# A minibinder against a Bacteroidota acyltransferase

The starting design, a 73-residue helical minibinder, sits on a largely hydrophobic patch of an acyltransferase from Bacteroidota.

Target sequence: MVEFLSKLILKLSGWKENGAFPEGNKFVVVAAPHTTAWDFIWGRLYYNSIGKSVKFMIKDKHMKFPFGPILKSLGAITVYSNTNSNYTQQMIAEFSQRDQFLLTITPEGTRQRVKRWRRGFYYIAKGAQVPIVLGYLDYEKKTLGTMAVFYPTDEVEADMKRIQAYYKNVKGKYPELFAGE

Starting binder: GLSDEEIERAAEMLASSPFSGLFGKALGSKKNFESKEERREAIKEKFEYLRENPEEVDEELLLVMAAATLLSP

The two are predicted to dock like this:
């Protein structure tokens, strides 16, 4: 049901896939650019349309009844800010405990202009020893999918520069809010 | 484009949804649909129309469809 209807909605909306999702069971999945709440809806429909069950992080304070069960059904993984482990360590542990885990992360953190991405997704992928899927939504071209599969090296600054370069010409719904030219 | 089979299947699934009552407004109908069969036929006719008129797909219809898809058990 969900896979079929998700495909149908994407067809009707005019969104086209450009760049197939890779083979494999464990990835950090970048979701960028992120300038509107509609980005979450299109992203969820896309991954459902290709039969992929993606997860995302939500702080524990947002997981209480009645929204907790709804968010869990949408793929929410609870993170705790008042523990001995940070979000990076918590997600690395989740990767080690699961046979399948597709963790989606918006590195911008906000929909405002940001000169520098947050690096949590990178350190999670490196620590869990999983590739990074560079997922995207381009509102100008009306395409979505995977830009590339990126394998972290030991050179964080160079890796982040290469990753962000894939998004240089990708347009969000409100492109003035996305860091770029 | 949408095939006849895709349209029939989508209409059946959406008419059975807990959110099926929201389709009246999204379909532009002033009528309340009294039965699942009436809802299914209305949805089917809308998709047949949109197949021939893709520029008339609107945001309200997409939102109701997305809610029915993502929030269904």
């Amino acid at each position: 049901m969900v896979e079929f209807l998700s495909k149908l909605i994407l067809k009707l909306s005019g969104w086209k896939e450009n760049g197939a999702f890779p083979e494999g069971n464990k990835f950090v999945v970048v979701a960028a650019p992120h300038t509107t709440a509609w980005d979450f809806i299109w992203g969820r429909l896309y991954y459902n349309s290709i039969g992929k069950s993606v997860k995302f992080m939500i702080k524990d304070k947002h997981m209480k009844f009645p929204f907790g069960p709804i968010l869990k059904s949408l793929g929410a993984i609870t993170v705790y800010s008042n523990t001995n482990s940070n979000y990076t360590q918590q997600m690395i542990a989740e990767f080690s405990q699961r046979d399948q885990f597709l963790l989606t992360i918006t590195p911008e953190g906000t929909r405002q202009r940001v000169k520098r991405w947050r690096r949590g997704f990178y350190y999670i992928a490196k620590g869990a020893q999983v590739p990074i899927v560079l997922g995207y939504l381009d509102y100008e071209k009306k395409t979505l999918g995977t830009m590339a599969v990126f394998y972290p090296t030991d050179e964080v600054e160079a890796d982040m520069k290469r990753i962000q370069a894939y998004y240089k010409n990708v347009k969000g719904k409100y492109p003035e809010l996305f860091a770029g030219e | 484009g949408l095939s006849d089979e895709e349209i029939e299947r989508a209409a059946e699934m959406l008419a059975s949804s807990p959110f099926s009552g929201l389709f009246g407004k999204a379909l532009g109908s002033k009528k309340n649909f009294e039965s699942k069969e009436e809802r299914r036929e209305a949805i089917k006719e809308k998709f047949e129309y949109l197949r021939e008129n893709p520029e008339e797909v609107d945001e309200e219809l997409l939102l109701v469809m997305a809610a029915a898809t993502l929030l269904s058990p």

The binder's L2 and first helix lie against the target's N-terminal residues M1, F4, L5 and L8, with a salt bridge from binder E6 to target K11. Binder F47 and V57 meet target L12. The fourth helix also touches this N-terminal segment and extends across target W38, R44, L45 and L74.

All structures and binding effects here are computed estimates, which only experiment could confirm. Each round makes substitutions in the template, the best binder so far, and is compared with it.

## Round 1

With L14F/L62A/L63M/L71P, predicted binding is greatly reduced. In the template, these four leucines touch target L5, S13, W38 and L74, respectively. The variant has no reliable pose, so its contacts cannot be read. Alanine removes bulk and proline can disturb a helix end, but no single substitution can be blamed. The template stays.

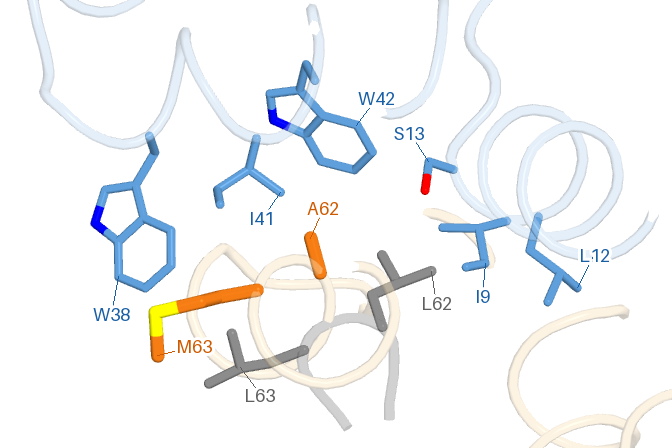
Binder L62A and L63M near target S13, W38 and W42, with old side chains in gray, new ones in orange and target residues in blue. These views use one predicted model apiece and draw its polar contacts as dashes; the text goes by what most predictions agree on, which may be fewer bonds.

## Round 2

V57L is predicted to improve binding. This loop residue rests on target L12 both before and after. Nearby, binder L62 shifts from target S13 to W38, and binder M65 leaves L12. Leucine's longer reach may let the fourth helix settle differently, giving L62 an aromatic partner in place of a polar one. V57L is carried forward.

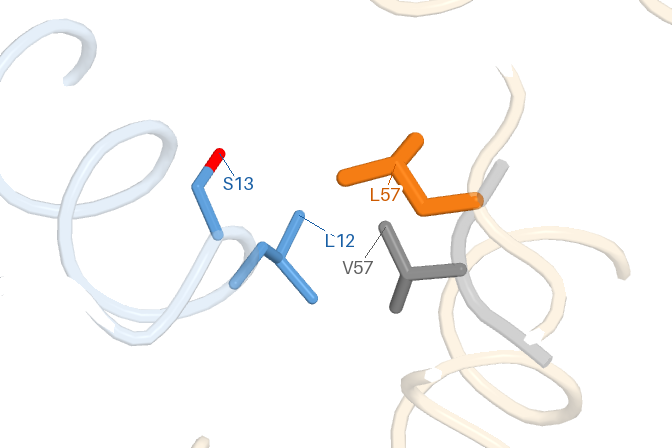
Binder V57L beside target L12 and S13.

## Round 3

The E6D/L57I/E59D/L62F variant is far less likely to bind, by the model. Binder D6 keeps target F4 but lacks the salt bridge to K11, while D59 stays on W38. Binder I57 leaves target L12 and only grazes S13. Binder F62 adds target I9, I41 and L45 to the W38 and W42 that leucine touched. A wider footprint is evidently no guarantee, and the ring may crowd the site, though the substitutions cannot be separated. None is kept.

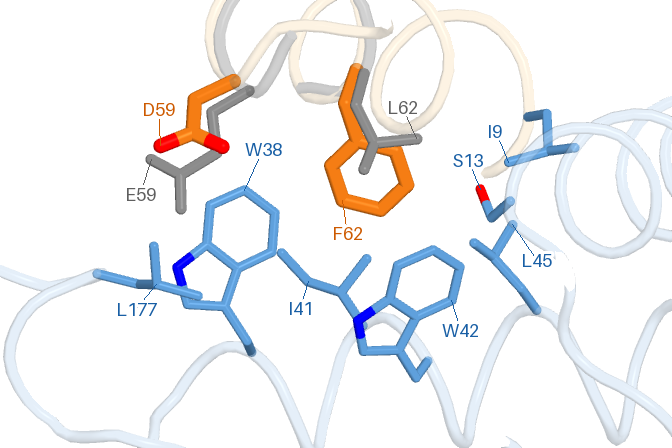
Binder L62F and E59D with target I9, W38, I41, W42 and L45.

## Round 4

M13I/L57I/L63M/S72A lowers predicted affinity. The first three positions keep their target partners: M1, F4 and L5 for I13, L12 for I57, and W38 for M63. Position 72 makes no lasting contact in either form.

Elsewhere, binder L62 returns from target W38 to S13 and binder M65 regains L12, reversing the shift of round 2. Binder A10 and F47 also lose target L8 and L12, respectively. Isoleucine's branching at 57 may favor the earlier, valine-like arrangement. The template is unchanged.

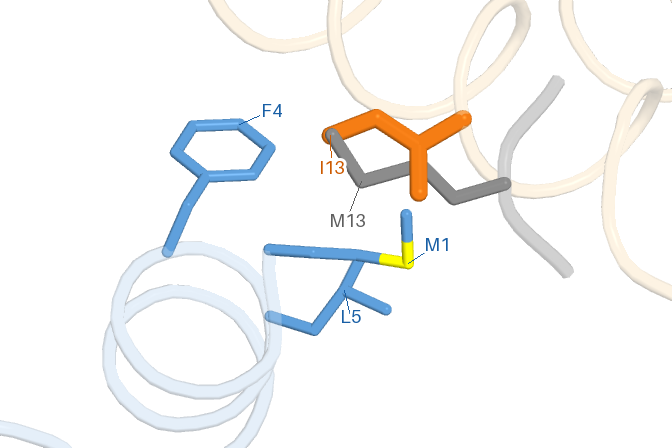
Binder M13I against target M1, F4 and L5.

## Round 5

For M13L/F47L, predicted binding is improved. Binder L13 covers target M1, F4 and L5 as methionine did, and binder A10 picks up F4. In the third helix, L47 merely brushes target L12, whereas phenylalanine lay against both L8 and L12. Leucine at 13, helix-friendly and less flexible than methionine, may seat the first helix better, or the smaller residue at 47 may make room. Both substitutions enter the template.

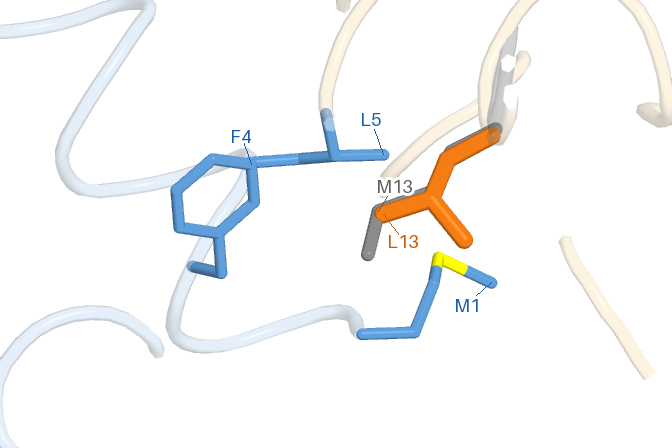
Binder M13L against target M1, F4 and L5.

## Round 6

A67V leaves predicted binding essentially unchanged. Although position 67 belongs to the fourth helix, neither alanine nor valine makes steady contact with the target, so the added hydrophobic bulk probably has nothing there to act on. The template retains A67.

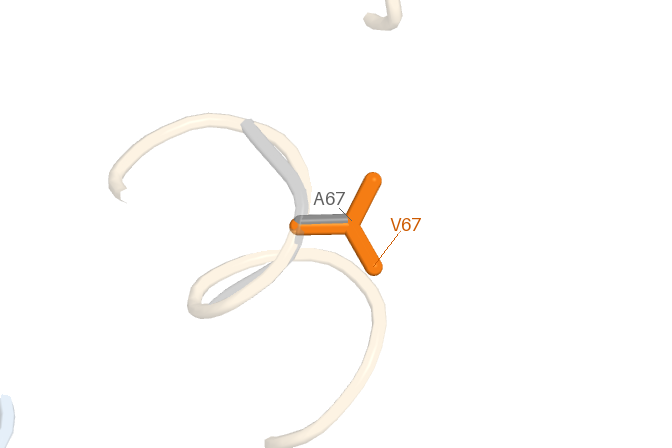
Binder A67V, with no target residue close enough to be drawn.

## Round 7

With G1S/E6D/L14F/S29K, predicted affinity increases. Binder S1 gives up glycine's faint touch on target K11, and loop position 29 has no steady partner before or after. Binder D6 rests on target F4, as E6 does in this template, and F14 succeeds leucine on target L5.

A larger nonpolar face against L5 is a plausible benefit, but the contacts change too little to explain the gain. All four are carried forward, including E6D and L14F, which earlier appeared in less favorable combinations.

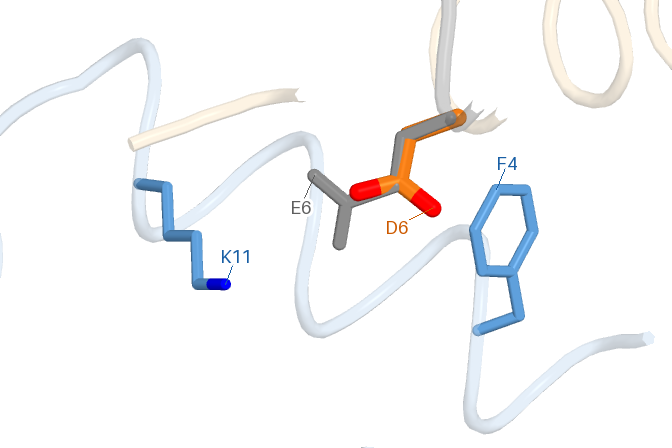
Binder E6D near target F4 and K11.

## Round 8

F14H/P54A/L62K/L71M is predicted to impair binding severely. In the template, F14 covers target L5, P54 skims L12, L62 lies on W38 and W42, and L71 meets L74. No dependable pose emerges for the variant. Polar histidine and charged lysine may be costly to bury where nonpolar side chains sat, though neither is tested alone. The set is dropped.

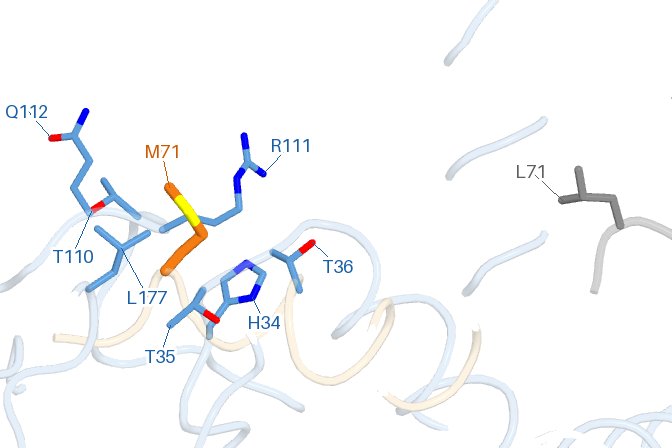
Binder L71M, with the variant laid onto the earlier design's pose, near target H34, T35, T36, T110, R111, Q112 and L177.

## Round 9

Predicted affinity is much lower for L47Y/L50A/L62F/L63V. The template's L47 and L50 lightly touch target L12, while its L62 and L63 share target W38. Again the variant's placement is too uncertain to yield contacts. L62F has now appeared in two large predicted losses, which casts suspicion on a ring there without isolating it. The template stands.

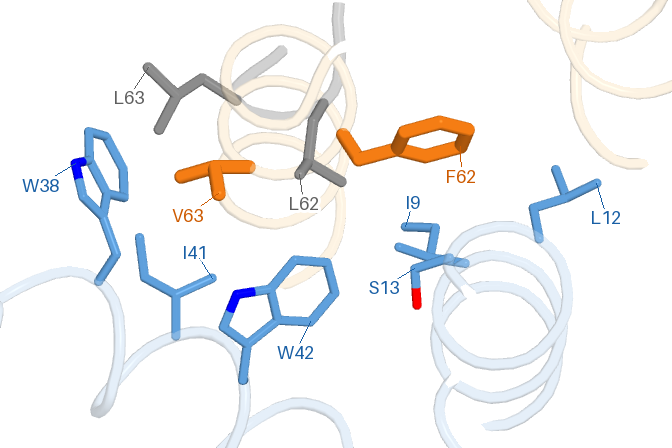
Binder L62F and L63V near target W38, I41 and W42.

## Round 10

R9V/F14V sharply decreases predicted affinity. Binder V9 still touches target F4, as arginine did, but V14 hardly reaches target L5. Valine probably leaves space that phenylalanine filled. It also has a low helix propensity, so two copies may unsettle the first helix. Neither is adopted.

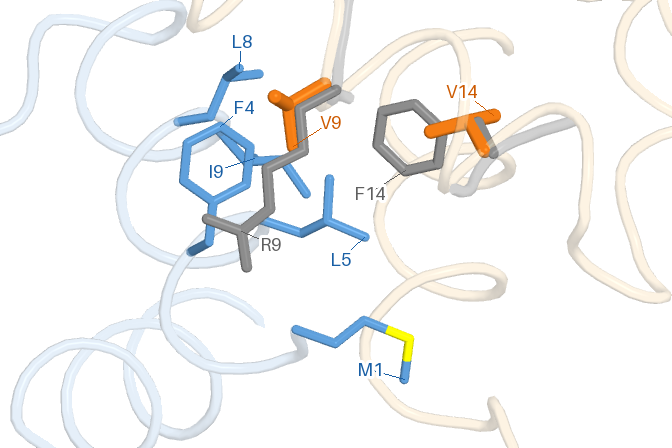
Binder F14V and R9V facing target M1, F4, L5, L8 and I9.

## Round 11

The F14Q/L47F variant is less likely to bind, by the model. Glutamine at 14 keeps only a marginal contact with target L5. The restored F47 regains target L8 and L12, and binder L50 and P54 gain L12 and S13, respectively. However, binder L57 loses target L12 and binder T69 loses S6. The new contacts apparently fail to offset these losses and a polar amide facing L5. The template keeps F14 and L47.

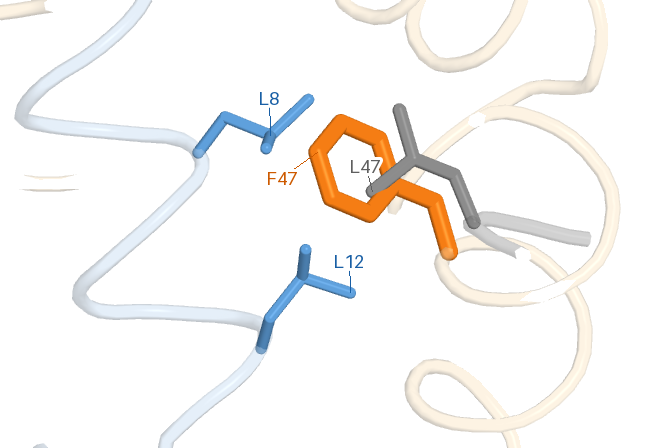
Binder L47F beside target L8 and L12.

## Round 12

Under L13I/F14I/L57A/L71M, predicted binding is much reduced. Both isoleucines preserve their predecessors' partners, but A57 scarcely reaches target L12, and M71 only brushes target I70 and L74. Binder L62 again slips from target W38 to S13, while binder L2 and A10 lose target L12 and L8, respectively. The interface seems to loosen at several points, consistent with a need for leucine's reach at 57. Nothing is carried forward.

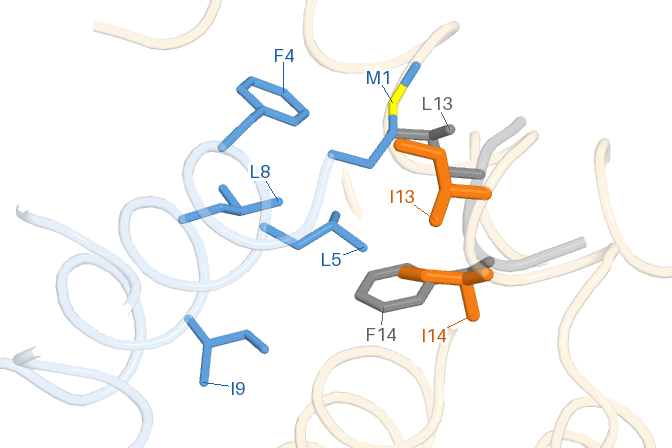
Binder L13I and F14I facing target M1, F4, L5, L8 and I9.

## Round 13

F14W/L50V gives about the same predicted affinity as the template. Tryptophan extends position 14 from target L5 onto L8 and I9, while V50, like leucine, only skims target L12. Binder A10 loses target F4 and binder T69 loses S6. The site appears to accept a larger aromatic ring, with its added contacts perhaps balanced by those lost. The template remains.

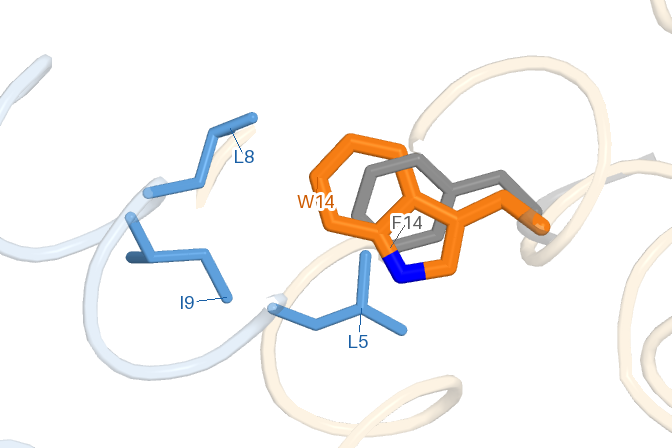
Binder F14W against target L5, L8 and I9.

## Round 14

L70A is predicted to impair binding. Leucine, near the end of the fourth helix, lies against target R44 and L45; alanine loses both and just grazes L74. Binder L63 also loses target W38, and binder T69 loses I9. Because this substitution stands alone, the cost belongs to position 70. Leucine likely steadies the helix by covering L45 and the aliphatic part of R44, and it is retained.

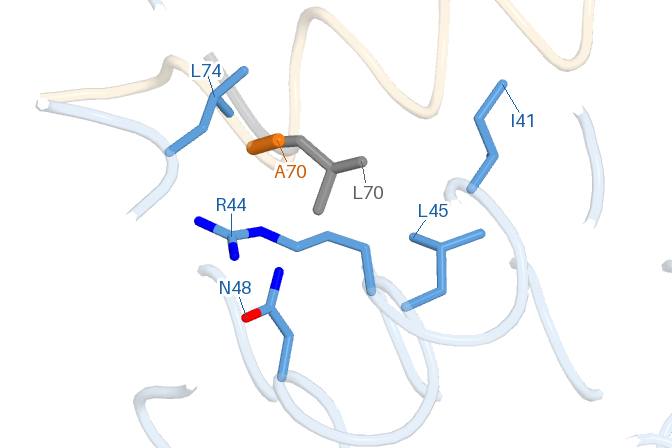
Binder L70A near target R44, L45 and L74.

## Round 15

With R9L/L63F/L70F/S72T, predicted affinity is lower. Binder L9 and F63 remain on target F4 and W38, respectively. Binder F70 adds target I41 and L74 to R44 and L45, and T72 firms up a faint contact with target M1. Yet binder L57 loses target L12, and binder T69 loses S6 and I9. The bulkier residues may lift the fourth helix away from the target's N-terminal segment. The set is not kept.

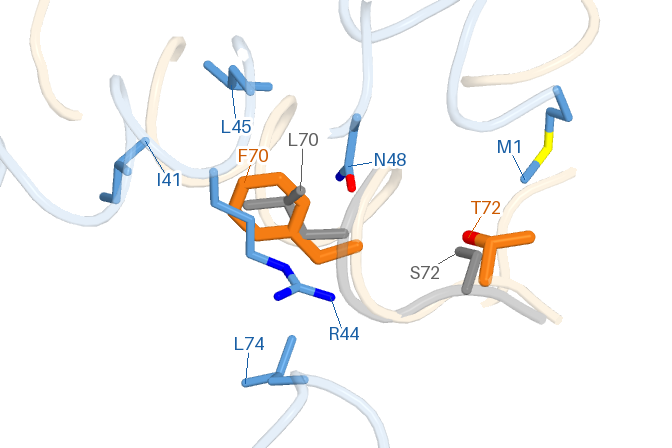
Binder L70F and S72T with target M1, I41, R44, L45 and L74.

## Round 16

After S1G, predicted binding is about unchanged. Serine has no steady target contact, whereas glycine brushes target K11, and binder T69 loses target I9. This reversal suggests that G1S contributed little in round 7. The template keeps S1.

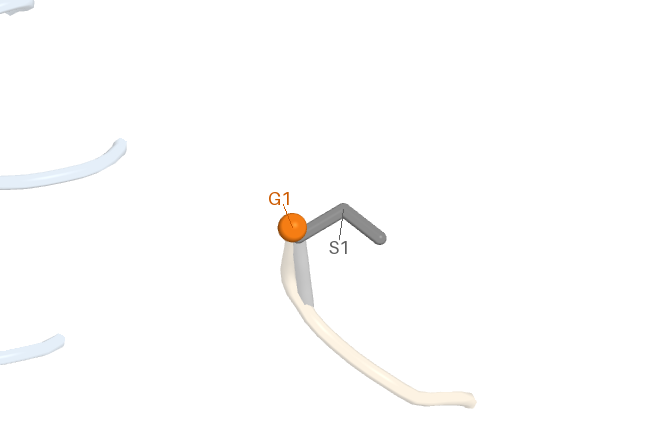
Binder S1G, with no target residue near enough to be shown.

## The resulting design and what the target favors

The best design is the template from round 7, carrying G1S/E6D/M13L/L14F/S29K/F47L/V57L. Its predicted affinity is far higher than that of the starting design, and its interface is modelled with confidence.

Final binder: SLSDEDIERAAELFASSPFSGLFGKALGKKKNFESKEERREAIKEKLEYLRENPEELDEELLLVMAAATLLSP

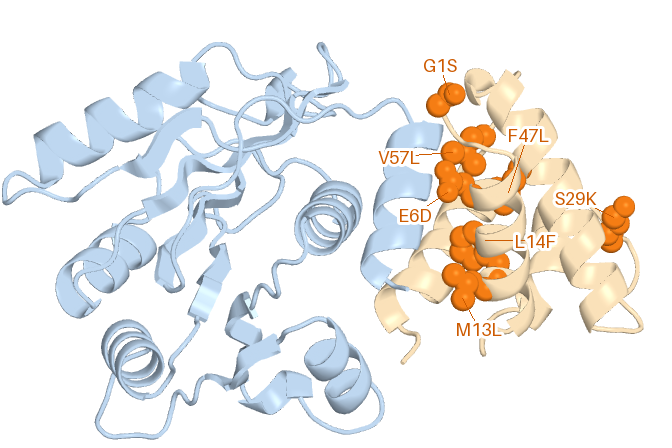
The whole final complex, with the target in pale blue, the binder in pale orange and side chains that differ from the start as orange spheres.

The predictions favor close-fitting nonpolar cover of the target's N-terminal helix. Binder L2, A10 and L13 supply much of it, with D6 and R9 flanking target F4 and M65 and T69 meeting target I9. The final interface does without the starting salt bridge. Position 14 appears to suit an aromatic hydrophobe against target L5, either phenylalanine or tryptophan. Leucine at 57, against target L12, is the one predicted gain traced to a single substitution.

Along the fourth helix, the predictions favor leucines: L62 and L63, joined by E59, on target W38, L70 on R44 and L45, and L71 on L74. Of these, only position 70 is tested alone. Positions 1 and 67 appear indifferent to the small changes tried.

The predictions argue against trimming L70. Less directly, since the evidence comes from combinations, they disfavor polar or β-branched residues at 14, isoleucine or alanine at 57, and replacements for the fourth helix's contact leucines. Larger rings that touch more of the target bring no predicted gain at 62 or 70, where fit seems to matter more than coverage.